# Designing a nanobody against a Pseudomonas peptide beta-hydroxylase

The target is an aKG-HExxH-type peptide beta-hydroxylase from Pseudomonas aeruginosa, possibly one domain of the full protein. The site is a helical surface where leucines and a valine lie among charged side chains, several of them arginines.

Target sequence: METAWPELHAQIEECVRIFGYLPDAAFRSCSAARYSGIVYLGNMDESLLDLEESIVHETGHQVLYQLGEMTRLTLPQTPLEANYVLPWSGSRRDLFGFLHAHYIYALLVKYYWRRANLDGREAAECRGRALLILSGCLKATPMLQGDANLTEQGRIIVERLAEELAELDGEIRGRVRHEREKANAEATG

The binder, a nanobody (VHH), starts as: QVKLEESGGGLVQAGGSLRLSCAASGSVSAIFDLGWFRQAPGKEREFVADIDLYLGRLYYADSVKGRFTIYRDNYKNTVYLQMNSLKPEDTAVYYCNAFVARYMKDYWGQGTQVTVSS

Computed backbone of the complex, before any changes:
């Protein structure tokens, strides 16, 4: 974690004070504003990468809760209906929840891609996770870009994420295709 | 987990057309890219075309752009390769390929021979 993304590791140390573990829970790890600086890890974290993902994901929630300003990315009159389907899970969210998930999953794409570039034994799994999450982010982007209930700050965040994700899409897809073509050519030799 | 079954190969004259099909079965929901590679005798297997099934994006090798069209049947887990303006250089065994991103793994069909006579 620290080796892959030192800046994120430092942010985790600043924002998260206590890790709680709930080994018999049928839920993913969670955090809540009422428990500031506390991240709960569930027994659904079955591998080191699942644990790392849960820490990054819950840290993203803690940052958004503590900054408060991130909640002003949608207009006050924004409907609370859960009209958005998350591309990653199929779960339904309102605009705020959808934008929140999008931001966090964009963070995870960056994390997994950095982790993959360390070329450790988890590198192939990290590439796979990055590809899958990225595809969800690319599907979510146009759903957010057209929403009239974003504030100006919300639109700026969405467009900056869109630019970053487009660059990652080119880099990640190109490198994975190159690696597949090389491996498949050698295998047929 | 993924099984791929090709059909549609054969012998055709230069300038002619063929349509290949590939039916996917098994763990089809795990497939990220579905498409085609080819291998001519004495050459390495090379990419031809595929579909990113999640985003619907199409990709073609430069050598086939404008002549080949890949498309899918959403109801049958089947991908097609329409090959037009065929050249002798297109002669190869064509393999259906499924890429499962979760495991970074490629699955292959048995291949179908395409022969383009001059």
């Amino acid at each position: 974690m620290e080796t892959a993304w030192p800046e994120l590791h430092a942010q985790i140390e600043e924002c998260v004070r206590i890790f709680g573990y709930l080994p018999d829970a049928a839920f993913r790890s969670c955090s809540a504003a009422r428990y500031s600086g506390i991240v709960y890890l569930g027994n659904m974290d079955e591998s080191l990468l699942d644990l790392e993902e849960s820490i990054v994901h819950e840290t993203g929630h803690q940052v958004l809760y503590q900054l408060g300003e991130m909640t002003r990315l949608t207009l006050p009159q924004t409907p609370l209906e859960a009209n958005y389907v998350l591309p990653w899970s199929g779960s339904r969210r309102d605009l705020f929840g959808f934008l929140h998930a999008h931001y966090i999953y964009a963070l995870l794409v960056k994390y997994y891609w950095r982790r993959a570039n360390l070329d450790g034994r988890e590198a192939a799994e990290c590439r796979g996770r990055a590809l899958l999450i990225l595809s969800g982010c690319l599907k979510a982007t146009p759903m957010l870009q057209g929403d009239a209930n974003l504030t100006e700050q919300g639109r700026i965040i969405v467009e900056r994420l869109a630019e970053e994700l487009a660059e990652l899409d080119g880099e990640i897809r190109g490198r994975v295709r190159h690696e597949r073509e090389k491996a498949n050519a050698e295998a047929t030799g | 987990q993924v099984k791929l079954e090709e059909s549609g190969g054969g012998l055709v004259q230069a300038g002619g057309s063929l349509r290949l099909s590939c039916a996917a079965s098994g763990s089809v929901s795990a497939i990220f890219d579905l498409g085609w590679f080819r291998q001519a005798p004495g050459k390495e297997r090379e990419f031809v075309a595929d579909i990113d099934l999640y985003l619907g994006r199409l990709y073609y090798a430069d050598s086939v752009k404008g002549r080949f069209t890949i498309y899918r049947d959403n109801y049958k887990n089947t991908v097609y390769l329409q090959m037009n303006s065929l050249k002798p250089e297109d002669t190869a065994v064509y393999y259906c390929n499924a890429f499962v991103a979760r495991y970074m793994k490629d699955y292959w069909g048995q291949g179908t021979q395409v022969t383009v006579s001059s």

All structures and binding outcomes here are computer predictions, not measurements. Numbering runs sequentially along each chain, without an antibody scheme. Each variant is built on and compared with the template, the best design so far, and replacements are always in the binder.

## 1. F32I, L55R, M104R

Q: Binder Phe32 (CDR1) touches target Leu131, Leu132, Ser135 and Arg173. Binder Leu55 (CDR2) meets target Ser135, Leu138 and Lys139, and binder Met104 (CDR3) meets target Ala124, Arg127, Gly128 and Val176. Which way do these replacements move binding?

A: Sharply downward, as predicted, with no reliable placement for the binder. Adding arginines at greasy contacts near positive target residues is a plausible cause, though the replacements cannot be judged separately.

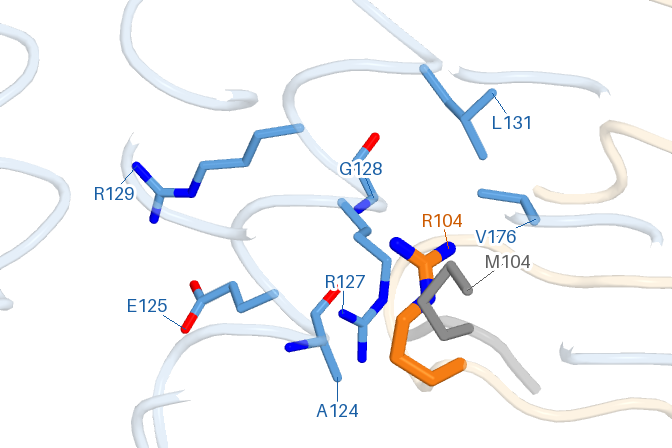
M104R, overlaid on the template's pose near target Arg127, Gly128 and Val176, with the old side chain gray, the new one orange and target residues blue. Each close-up shows one of several predicted models, with close polar atoms joined by dashes; the text follows the consensus of the predictions, so the two can differ.

## 2. N97D, F99M, D106E

Q: In CDR3, Asn97 hydrogen-bonds to target Arg180, and Phe99 rests against target Leu131, Val176 and Arg180. Binder Asp106 pairs with that arginine and hydrogen-bonds to target Asn184. Where does the variant land relative to the template?

A: Far below it in the prediction, without a dependable pose. The replacements look mild, but together they may disturb a close fit around target Arg180.

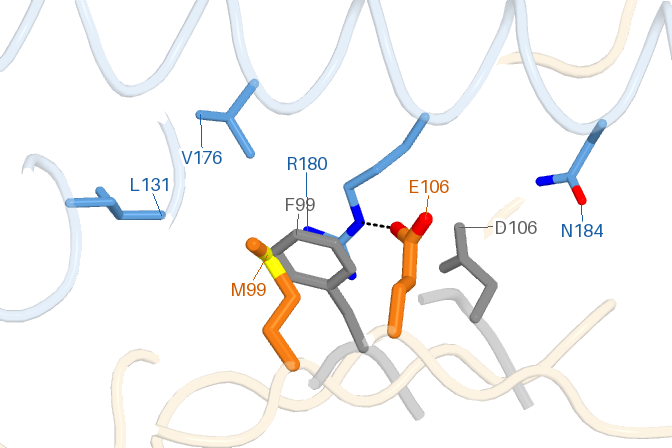
F99M and D106E with target Leu131, Val176, Arg180 and Asn184.

## 3. Y54D

Q: Tyr54, in CDR2, leans on target Ser135. With aspartate there, is binding tightened or loosened?

A: Tightened, by the look of the model. Binder Asp54 hydrogen-bonds to target Ser135 and lies against target Lys139, forming a salt bridge. The short acid probably suits this hydroxyl and positive charge better than the bulky ring does. Y54D enters the template.

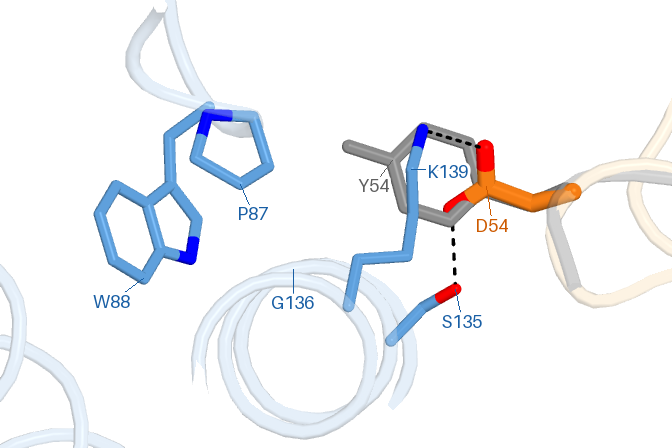
Y54D with target Ser135, Gly136 and Lys139.

## 4. F32E, F99Y, M104S

Q: Binder Phe32, Phe99 and Met104 cover the target's nonpolar patch around Leu131, Leu132 and Val176. Is this variant an upgrade or a downgrade?

A: A large predicted downgrade, and the binder's position becomes uncertain. Each replacement adds polarity, so poorer hydrophobic packing is a reasonable explanation for the set.

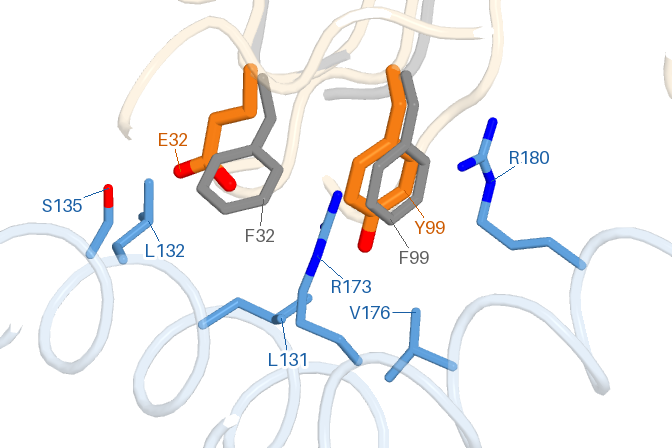
F32E and F99Y, overlaid on the template's pose near target Leu131, Leu132, Arg173 and Val176.

## 5. L55I

Q: In this template, binder Leu55 sits against target Leu138 and Lys139. What's the verdict on isoleucine?

A: Strongly unfavourable for predicted binding. The pose shifts, taking binder Ile55 to target His100. Binder Phe99 and Ala101 leave target Leu131, and binder Met104 leaves target Arg127. Isoleucine branches closer to the backbone and may fit this version of the loop poorly, but the contacts do not explain so large a move.

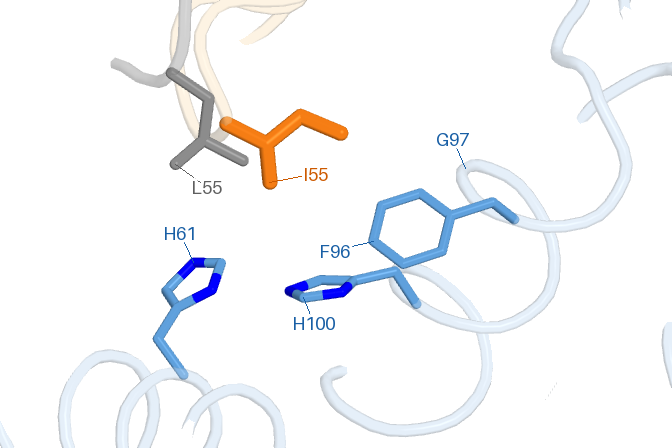
L55I near target Phe96 and His100, with the old binder overlaid on the new pose.

## 6. F32A, R57W, R102Y

Q: Binder Phe32 covers target Leu131 and Leu132, while binder Arg102 (CDR3) only grazes the latter. Binder Arg57 (CDR2) forms a salt bridge with target Asp169, close to the like-charged target Arg173. What's the binding outcome?

A: A steep predicted reduction, with no trustworthy pose. Losing the Phe32 ring may leave a gap, or the new aromatics may crowd the interface.

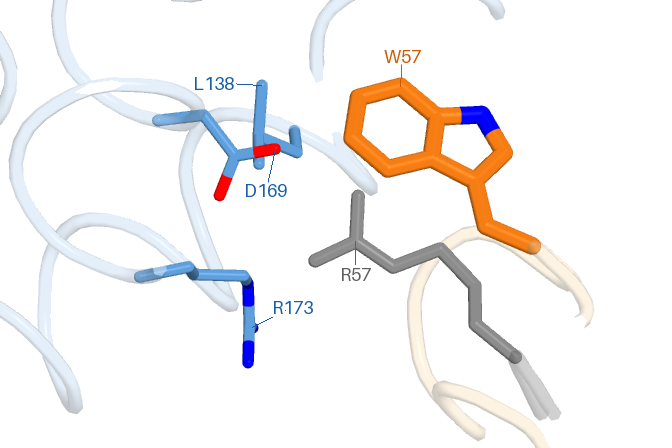
R57W with target Leu138, Asp169 and Arg173.

## 7. A30S

Q: Ala30, in CDR1, has no lasting contact with the target. Does serine move binding in either direction?

A: The model shows essentially no change. Binder Ser30 also stays clear of the target, which probably leaves its hydroxyl nothing to contribute. The template keeps alanine.

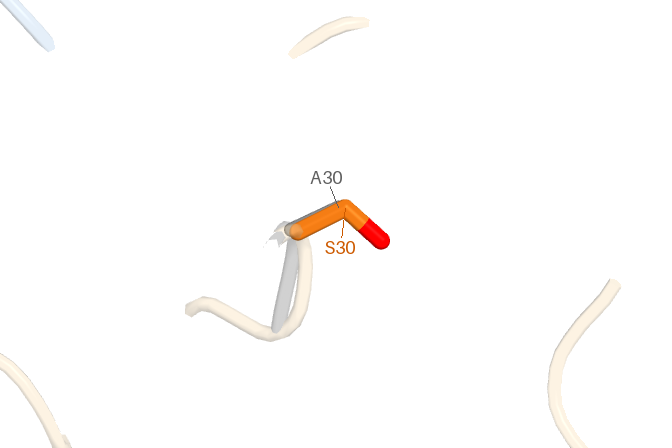
A30S, with no target residue near enough to draw.

## 8. D33Y, D54I, V100I

Q: Asp33, in CDR1, forms salt bridges with target Arg173, Arg177 and Arg180. Binder Asp54 engages target Ser135 and Lys139, while Val100 in CDR3 has no consistent partner. Where does this variant stand against the template?

A: Above it, according to the model. Binder Tyr33 hydrogen-bonds to target Arg173 and Arg177 and lies along the latter. Binder Ile54 touches target Ser135, and binder Ile100 remains free.

Nearby, binder Asp52 gains a hydrogen bond to target Ser135, binder Leu55 also reaches that serine, and binder Tyr59 hydrogen-bonds to target Arg173. Binder Phe32 loses that arginine, and framework Glu44 and Phe47 lose their contacts. Tyrosine may suit arginines by offering both a hydroxyl and a flat face, but the gain belongs to the whole set, which is carried forward.

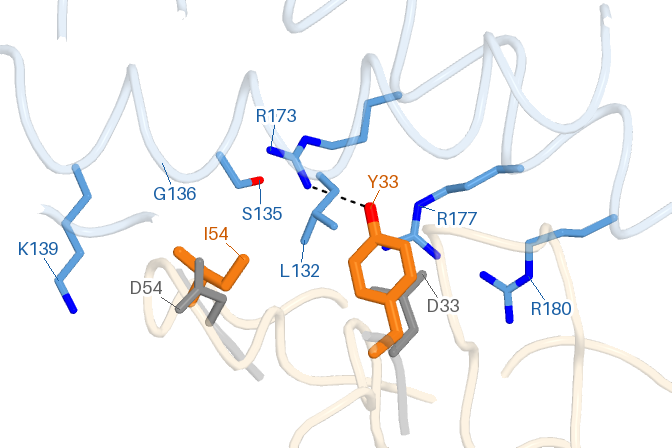
D33Y and D54I with target Ser135, Lys139, Arg173 and Arg177.

## 9. D50E, D52G, R57Y

Q: In CDR2, Asp50, Asp52 and Arg57 form salt bridges with target Arg177, Arg173 and Asp169, respectively. Asp52 also hydrogen-bonds to target Ser135. Do the replacements tighten or loosen binding?

A: They loosen it greatly in the model, which finds no convincing arrangement. Removing one acid and lengthening another may break the pairing with the target's arginines, and the new tyrosine could contribute too.

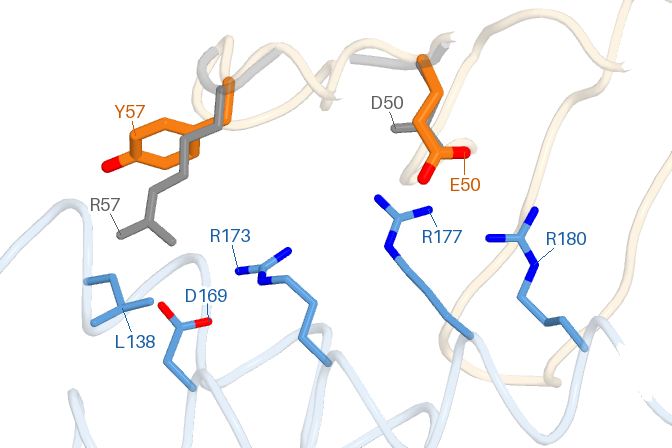
R57Y and D50E, overlaid on the template's pose near target Asp169, Arg173 and Arg177.

## 10. R57V

Q: Binder Arg57 pairs with target Asp169 while lying near target Arg173. Should valine count as a step up or down?

A: Neither: it is predicted to be a lateral move. Binder Val57 makes no persistent contact. Binder Tyr59 gains target Arg177, and binder Leu55 loses target Ser135. The salt bridge seems dispensable, perhaps because repulsion from target Arg173 offsets it. The template retains arginine.

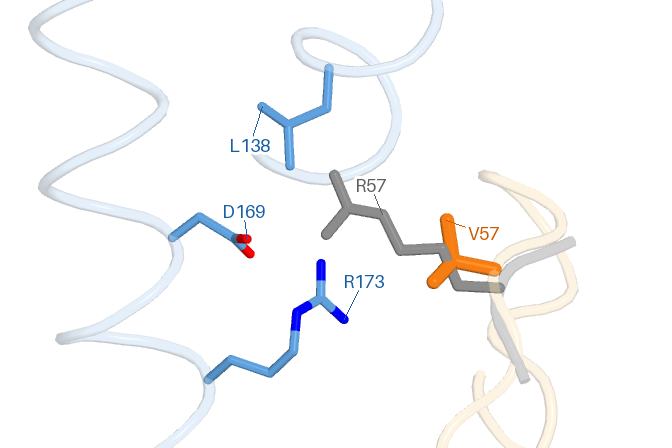
R57V with target Leu138, Asp169 and Arg173.

## 11. A30S, Y33E, K105Q

Q: Binder Tyr33 hydrogen-bonds to target Arg173 and Arg177, whereas binder Ala30 and Lys105 (CDR3) have no steady partners. What's the verdict?

A: Unfavourable, with weaker predicted binding. Binder Glu33 forms salt bridges with target Arg173, Arg177 and Arg180, but binder Asp52 loses its hydrogen bond to target Ser135. Binder Ser30 and Gln105 stay out of contact. Position 33 is the likeliest cause, suggesting that charge pairing does not make up for the ring.

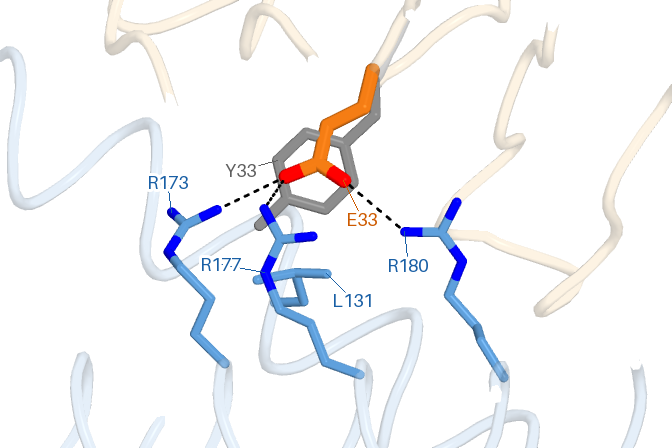
Y33E with target Arg173, Arg177 and Arg180.

## 12. A30S

Q: Binder Ala30 is also out of contact in the present template. What does serine do to binding here?

A: No meaningful shift is predicted. Binder Ser30 again finds no partner, and the template is unchanged. This makes A30S an unlikely cause of the previous variant's decline.

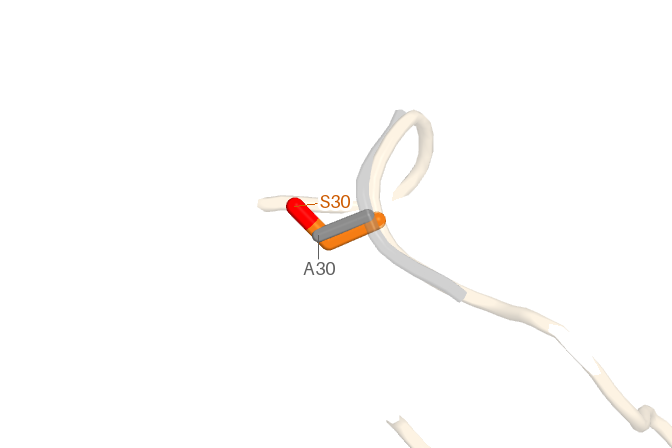
A30S, without any target residue in drawing range.

## 13. L55V, R57E, Y59F

Q: Binder Leu55 touches target Ser135, Leu138 and Lys139, and binder Arg57 pairs with target Asp169. Tyr59, also in CDR2, rests on target Arg173 and hydrogen-bonds to it. In which direction does binding go?

A: Predicted binding deteriorates greatly. Binder Val55 reaches only target Ser135, binder Glu57 merely brushes target Arg173, and binder Phe59 touches that arginine without the hydrogen bond. Binder Tyr33 loses its hydrogen bond to target Arg177, binder Arg102 its salt bridge to target Asp50, and binder Met104 its contact with target Ala124. Shorter reach at 55 and the missing hydroxyl at 59 may both matter.

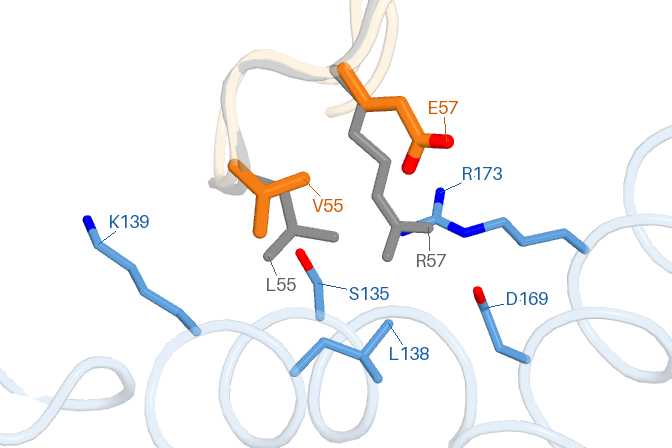
L55V and R57E with target Ser135, Leu138, Asp169 and Arg173.

## 14. Y33E, I54K, I100V

Q: Binder Tyr33 engages target Arg173 and Arg177, binder Ile54 touches target Ser135, and binder Ile100 is free. Where does the variant land?

A: Below the template, as computed. Binder Glu33 pairs only with target Arg180, binder Lys54 skims target Ser135 and Lys139, and binder Val100 stays free. Binder Ala101 gains target Leu132, but the bonds from binder Asp52 to target Ser135 and from binder Arg102 to target Asp50 disappear. Losing the ring probably costs something again, and the lysines may repel each other.

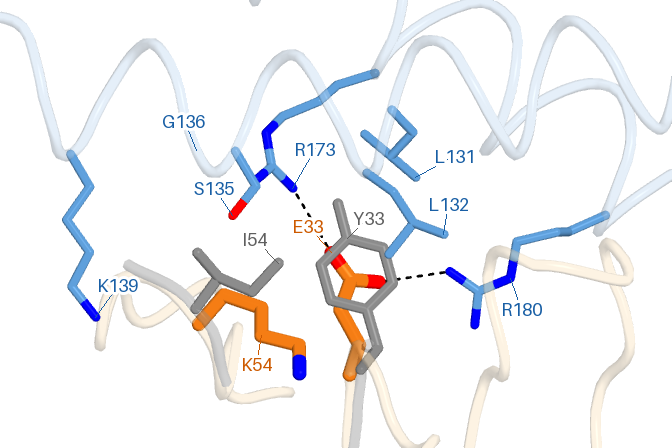
Y33E and I54K with target Ser135, Lys139, Arg173 and Arg180.

## 15. D52G, F99Y, D106T

Q: Binder Asp52 bonds to target Ser135 and Arg173, binder Phe99 lies against target Val176 and Arg180, and binder Asp106 pairs with target Arg180. Is the variant's hold tighter or looser?

A: Much looser, by the look of the prediction, and no pose is credible. Removing acids that face arginines is a plausible cause, though D52G and F99Y each also appear in an earlier variant that loses its pose.

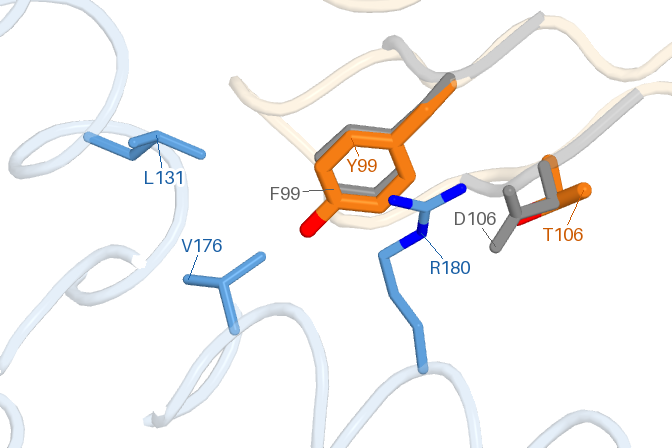
F99Y and D106T, overlaid on the template's pose near target Leu131, Val176 and Arg180.

## 16. A30S, L55I, G56D

Q: Binder Leu55 meets target Ser135, Leu138 and Lys139, while binder Ala30 and Gly56 (CDR2) have no regular contact. Is this an upgrade or a downgrade?

A: A predicted upgrade, and all three replacements are kept. Binder Ile55 holds target Leu138 and Lys139, and binder Ile54 now reaches that lysine too. Binder Ser30 and Asp56 make no steady contact.

L55I alone fares very poorly in variant 5, where the template has aspartate at both 33 and 54. Its effect therefore seems to depend on its neighbours. Binder Asp56 may reshape the loop or complement the site's positive charge, but no variant isolates it.

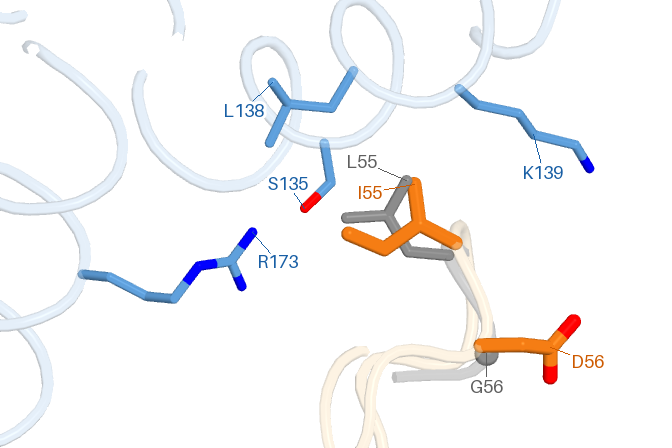
L55I and G56D with target Ser135, Leu138, Lys139 and Arg173.

## The resulting design

Variant 16 is the best overall, with a confidently modelled interface and far better predicted binding than the start. It carries A30S, D33Y, Y54I, L55I, G56D and V100I.

Its sequence: QVKLEESGGGLVQAGGSLRLSCAASGSVSSIFYLGWFRQAPGKEREFVADIDLIIDRLYYADSVKGRFTIYRDNYKNTVYLQMNSLKPEDTAVYYCNAFIARYMKDYWGQGTQVTVSS

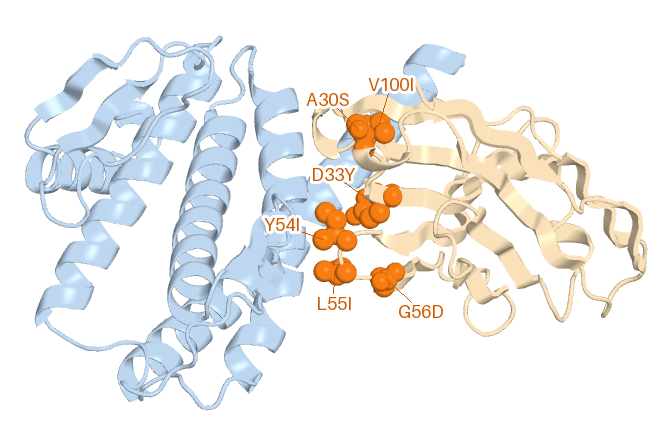
The final complex, with the target pale blue, the binder pale orange and side chains that differ from the start as orange spheres.

## What does this target want from a binder?

The predictions favor nonpolar cover for target Leu131, Leu132 and Val176, supplied by binder Phe32, Phe99, Ala101 and Met104. Binder Ile54 and Ile55 extend that cover to target Leu138 and Lys139. Aspartate also serves at 54, through polar bonds.

They also favor acids and tyrosines facing the target's arginines. Binder Asp50 and Asp52 pair with target Arg177 and Arg173, binder Tyr33 and Tyr59 offer rings and hydroxyls to the same pair, and binder Asn97 and Asp106 hold target Arg180. Binder position 30 accepts alanine or serine, and 57 accepts arginine or valine.

The predictions argue against making the hydrophobic contacts polar, stripping the arginine-facing acids, trading binder Tyr33 for glutamate, or placing positive charge near target Lys139. These warnings rest on combined replacements, so individual blame is uncertain. Even leucine to isoleucine at 55 needs judging together with the loop around it.